The binder covers a short, arginine-rich helix on its target, a PRTase associated wHTH domain-containing protein, along with the loop leading into that helix and the target's N-terminus.

Target sequence: MACVNPDGTLTPSALTVLKAVQQAPQKAEVLAESVGLPLFRVRSSLRELREAGLLSETDGMYAITPQGEEALKKQS

Starting minibinder, 84 residues: GVIFTRETFREAVALLHRSHRKILNGEPGSEEALLDIKAVFAAFRDNGIALPSFVNVETLTERQLIRHRREIDRFYRRLLRMLQ

Structure prediction before any mutation:
């Protein structure tokens, strides 16, 4: 369930969510529907990604940060 | 609706318990904990799991989660048995 593995890489779930936010800033509910994951999982992923600095949040809208963009590139 | 795997079911059960304890203990972040509980109950409902009778996912409040803590505890124990 953690977004980040002990080795610093993103889990498959976290990658899916981060890529979706990269495409457009979005609310958790819309992200869950678009990626086909349960809302409670998406909310957990968003919280962990935000705490890791890979996303920012304003009024329930999540957007990718420069650190998040870099994390996605690193896992190519 | 998304169908539970054993892994996501275990995650939902753990999140329910953790979030409920946060509300009962008055910990910071109880507003997010309520939203997480609503999301977990919605997932259980969508997978055909009967919720405690007091629960209406759309109107559920922190006060109800405190007031009905024994029913939530019984529900939690029932979910744990399903994991065995």

All structures and binding outcomes here are computer predictions, not measurements. Each mutant is made from, and compared with, the best design so far, called the baseline. Swaps always refer to binder residues.

What do Leu15→Gly and Leu35→His together mean for target engagement? Weaker engagement is predicted. In the baseline, binder Leu15 on the first helix rests against target Phe40, and Leu35 on the second lies against target Arg43. The mutant cannot be placed reliably on the target, and lost nonpolar contact at either position could be responsible.

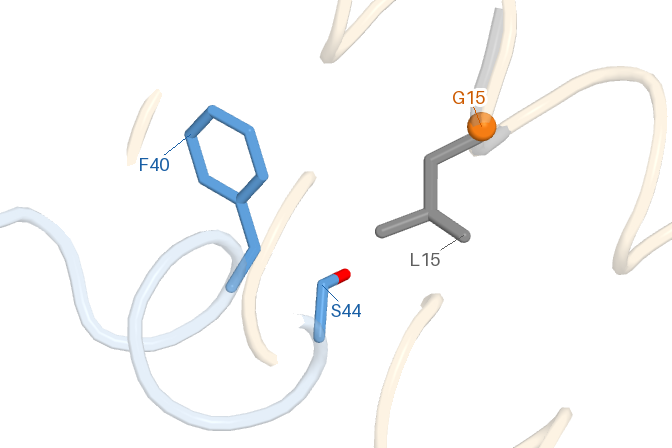
Leu15→Gly is overlaid on the baseline pose, with the old side chain gray, the new residue orange, and target Phe40 and Ser44 blue. Throughout, dashed lines are the polar contacts of just the one model drawn; the text counts only contacts that most of the models share.

Which word describes the predicted binding consequence of Leu35→Phe? Decline. Leucine sits against target Arg43, whereas the mutant has no dependable bound structure. Phenylalanine is also hydrophobic, so size or shape probably matters here.

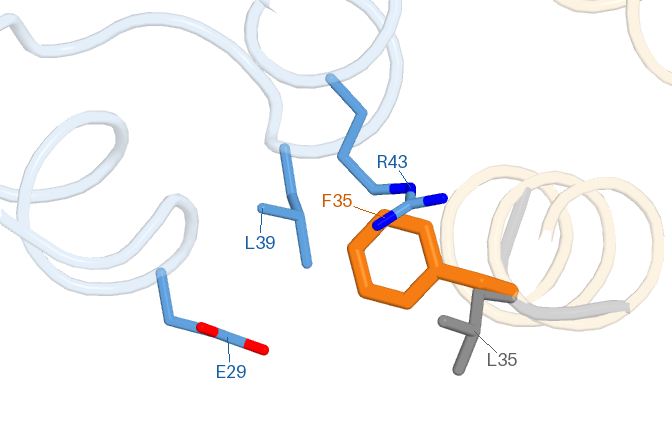
Leu35→Phe is overlaid on the baseline pose beside target Glu29, Leu39 and Arg43.

What does Asp36→Arg do to the strength of the complex? It is predicted to weaken it. The aspartate, on the second helix, forms salt bridges with target Arg43 and Arg47. The new contacts are uncertain, but arginine would presumably turn attraction into repulsion.

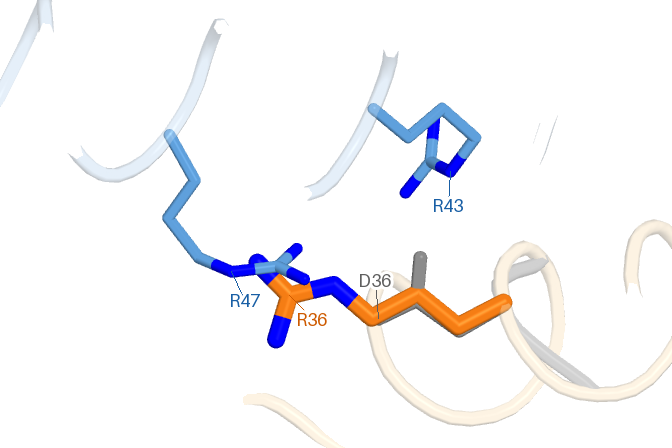
Asp36→Arg is overlaid on the baseline pose near target Arg43 and Arg47.

Does Glu11→Arg make this a weaker binder? Yes, weaker in the prediction. The glutamate, on the first helix, touches target Met1 and forms a salt bridge with target Arg41. No clear binding arrangement emerges for the mutant, plausibly because reversing the charge removes that pairing.

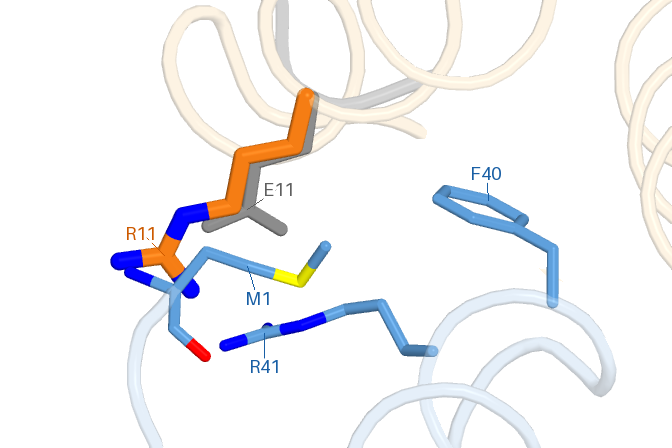
Glu11→Arg is set on the baseline pose with target Met1, Phe40 and Arg41.

How do Glu11→Arg and Asp36→Leu alter the interaction? The computed interaction is diminished. The swaps remove the acids that pair with target Arg41, Arg43 and Arg47. Poorer charge matching is a likely cause, though the mutant's placement is unresolved and the leucine's own effect is unknown.

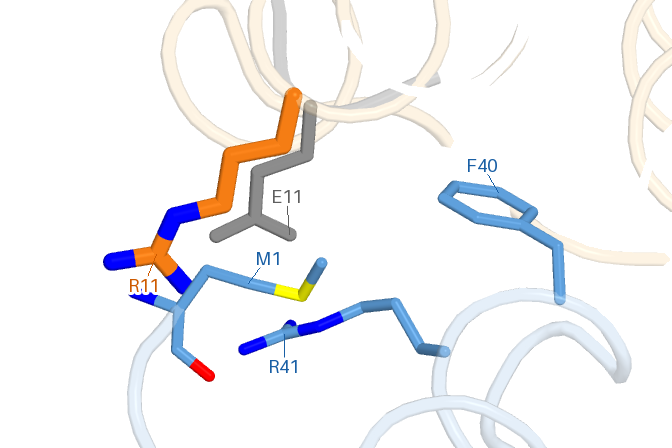
This mutant's Glu11→Arg is set on the baseline pose with target Met1, Phe40 and Arg41.

Would Phe4→Tyr with Ala39→Arg be a gain or a loss for binding? A predicted loss. Binder Phe4, in a loop, touches target Phe40, while Ala39 on the second helix nestles against target Leu39 and Phe40. With no trustworthy structure for the mutant, either the added hydroxyl or the long, charged arginine could be the poor match for this nonpolar patch.

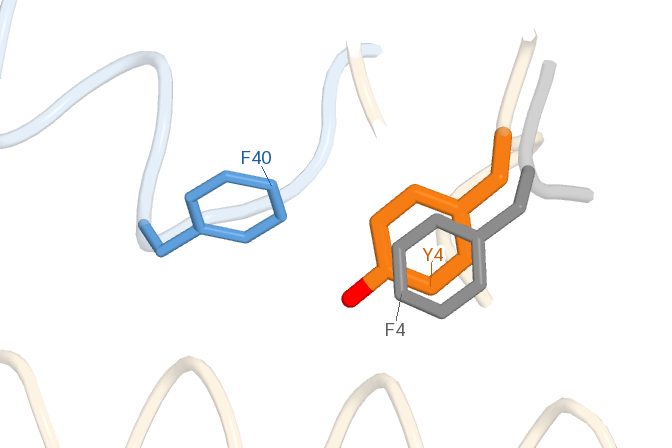
Phe4→Tyr is superimposed on the baseline pose beside target Phe40.

What do Glu32→Asp and Val40→Ile mean for target engagement? Much stronger engagement is predicted, and this mutant becomes the baseline. Both positions lie on the second helix. The shorter acid trades salt bridges with target Arg47 and Arg50 for pairing with Arg43, keeping its backbone hydrogen bond to that residue. Isoleucine, like valine, meets target Phe40, which binder Thr8 now also touches. Fuller packing, the shifted salt bridge or both may explain the gain.

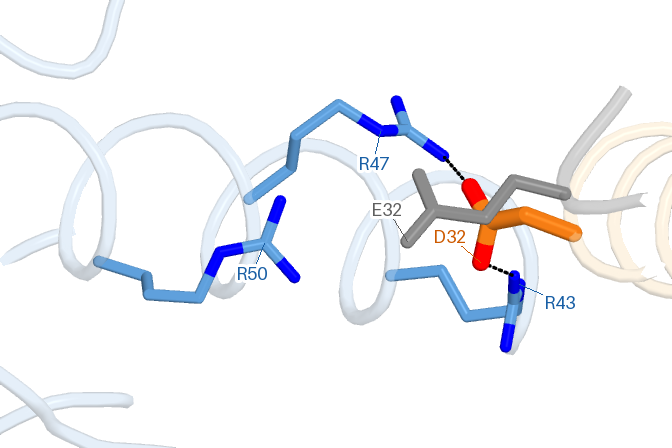
Glu32→Asp appears with target Arg43, Arg47 and Arg50.

What, in brief, is the binding consequence of Glu11→Arg with Leu35→Arg? A steep predicted decline. In this baseline, binder Glu11 touches target Met1 and hydrogen-bonds to its backbone, while binder Leu35 leans on target Arg43. The mutant's contacts cannot be trusted, but extra positive charge probably suits this basic surface poorly.

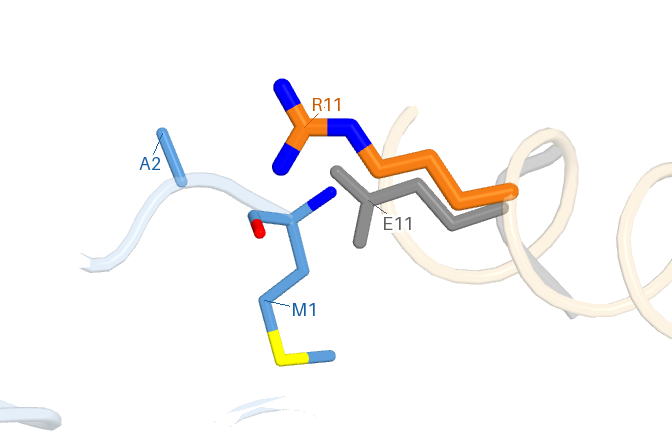
Glu11→Arg is superimposed on the baseline pose near target Met1 and Ala2.

What do Leu15→Val and Ile40→Glu do to the strength of the complex? They are expected to weaken it greatly. Binder Leu15 only grazes target Ser44 here, whereas Ile40 presses against target Phe40. An acid beside that ring is a plausible cost, but the swaps are not separated and the bound arrangement is uncertain.

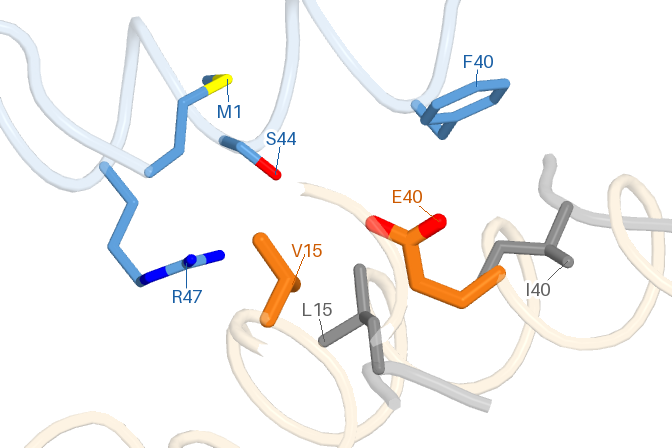
Leu15→Val and Ile40→Glu appear with target Met1, Phe40, Ser44 and Arg47.

Does Phe4→Leu make this a weaker binder? No, it is predicted to be a stronger one, and Leu4 joins the baseline. Leucine keeps the contact with target Phe40 and also reaches target Pro38, although binder Thr8 loses touch with Phe40. The branched side chain may fit better where the target's loop meets its helix.

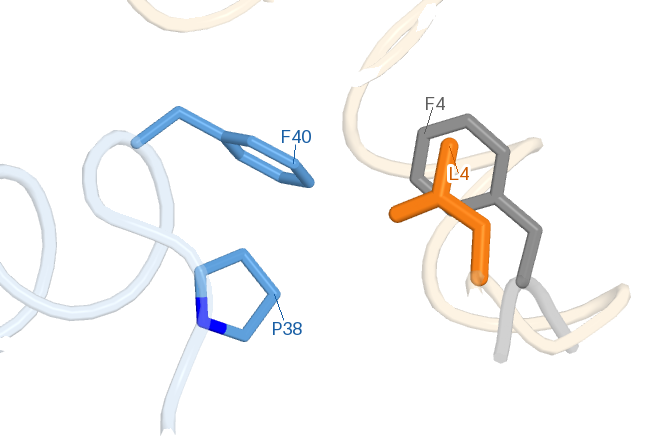
Phe4→Leu is shown beside target Pro38 and Phe40.

How do Asp36→Gln and Ala39→Tyr alter the interaction? The modelled interaction is sharply diminished. Neutral glutamine cannot keep the salt bridges to target Arg43 and Arg47, and tyrosine may be too bulky where alanine meets target Leu39 and Phe40. Either could explain why no convincing complex emerges.

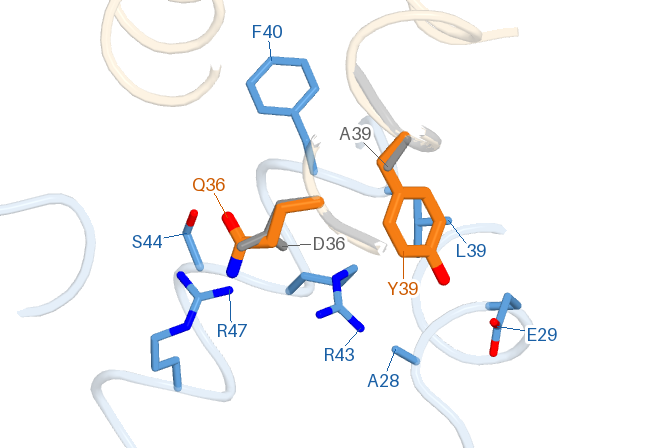
Asp36→Gln and Ala39→Tyr are overlaid on the baseline pose among target Ala28, Glu29, Leu39, Phe40, Arg43, Ser44 and Arg47.

Would Ala12→Gly with Asp32→Ser be a gain or a loss for binding? A predicted gain, and both enter the baseline. On the first helix, glycine only brushes target Phe40, against which alanine rests, while binder Thr8 regains contact with that residue. Serine replaces the salt bridge to target Arg43 with a hydrogen bond and retains the backbone bond. The binder may settle more comfortably, but these contacts do not clearly explain the gain or assign it to either swap.

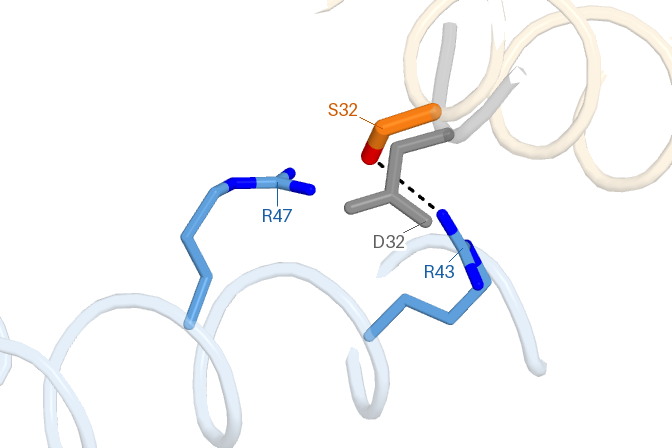
Asp32→Ser is shown with target Arg43 and Arg47.

What do Gly12→Ile and Ser32→Trp mean for target engagement? Far weaker engagement is predicted. Isoleucine adds bulk next to target Phe40, and tryptophan removes the hydroxyl that bonds to target Arg43. Crowding at either site is a reasonable guess, with no reliable structure to confirm it.

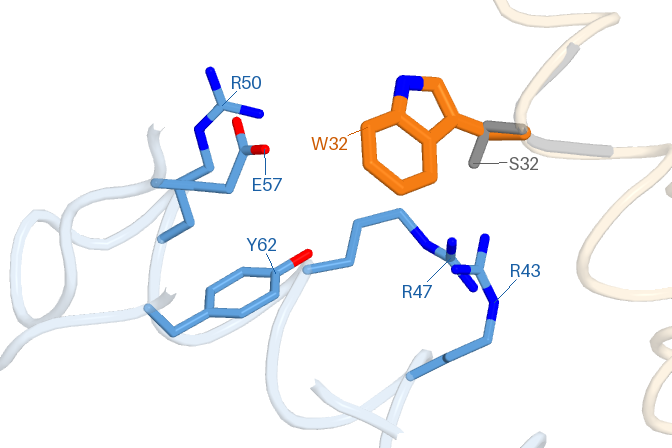
Ser32→Trp is set on the baseline pose among target Arg43, Arg47, Arg50, Glu57 and Tyr62.

What, in brief, is the binding consequence of Ile40→Ser? A large predicted decline. Isoleucine lies against target Phe40, but the small, polar serine scarcely reaches it, and binder Thr8 loses its contact there too. This lone swap suggests that nonpolar bulk at binder position 40 supports the interface.

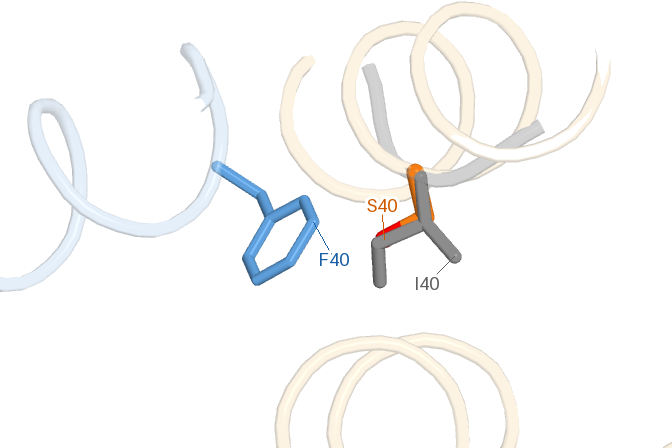
Ile40→Ser appears beside target Phe40.

What do Glu11→Trp and Leu15→Glu do to the strength of the complex? They weaken it, by prediction. Tryptophan keeps contact with target Met1 and adds Phe40 and Ser44, but forfeits the salt bridge to Arg41. Binder Glu15 pairs with target Arg47 in place of leucine's contact with Phe40, and binder Thr8 now touches target Arg41. The new contacts apparently fail to repay those lost.

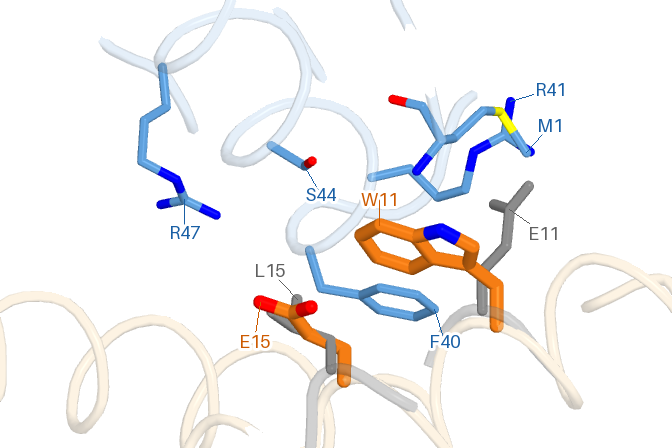
Glu11→Trp and Leu15→Glu are shown with target Met1, Phe40, Arg41, Ser44 and Arg47.

Do Leu4→Ala and Ala39→Val make this a weaker binder? Yes, much weaker in the prediction. Binder Leu4 rests on target Pro38, whereas alanine makes no lasting contact, and binder Val2 loses its hold on target Gly36, Leu37 and Pro38. Binder Val39 still meets target Leu39 and Phe40. Release of the binder's loop may be the cost, though the larger valine could contribute.

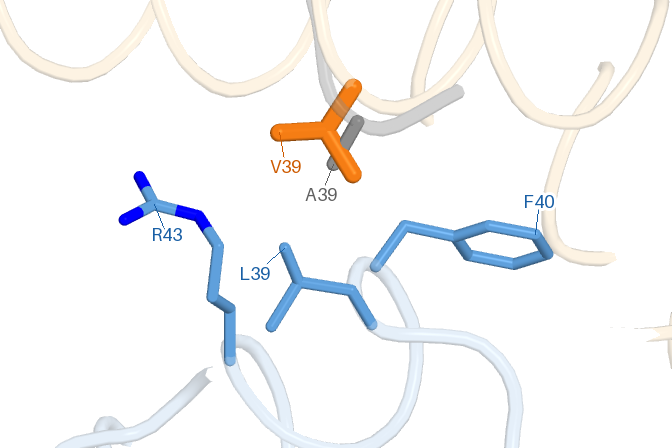
Ala39→Val appears with target Leu39, Phe40 and Arg43.

The best design overall carries Phe4→Leu, Ala12→Gly, Glu32→Ser and Val40→Ile, and is predicted to bind far better than the start.

Its sequence: GVILTRETFREGVALLHRSHRKILNGEPGSESALLDIKAIFAAFRDNGIALPSFVNVETLTERQLIRHRREIDRFYRRLLRMLQ

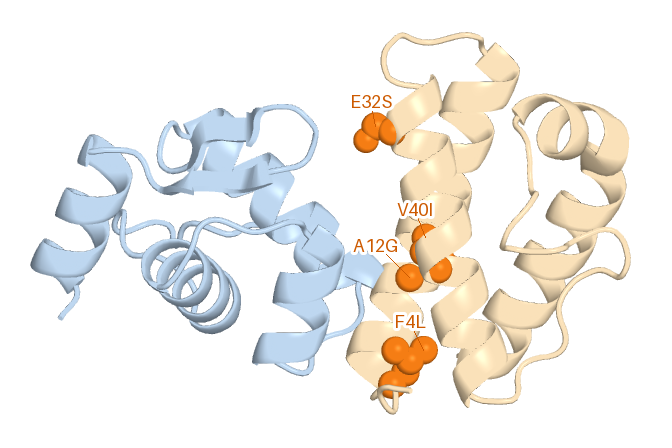
The whole final complex shows the target in pale blue and the binder in pale orange, with side chains that differ from the start as orange spheres.

Against this target, the predictions favor a nonpolar cradle for target Phe40, built from binder Thr8, Leu15, Ala39, Ile40 and Ala43. Position 40 does best with a substantial hydrophobic side chain, while positions 12 and 39 appear to suit small ones, though that evidence comes only from paired swaps. In the binder's loop, Val2 and Leu4 cover the target around Pro38, with leucine preferred to phenylalanine at position 4.

Around the target's arginines, the predictions favor acids at binder positions 11 and 36, the former facing Arg41 and the latter Arg43 and Arg47. Leucine at 35 and a small hydrogen-bonding residue at 32 complete the fit to target Arg43. They disfavor added positive charge, small polar or acidic residues at binder position 40, and bulky replacements at 12, 32, 35 and 39.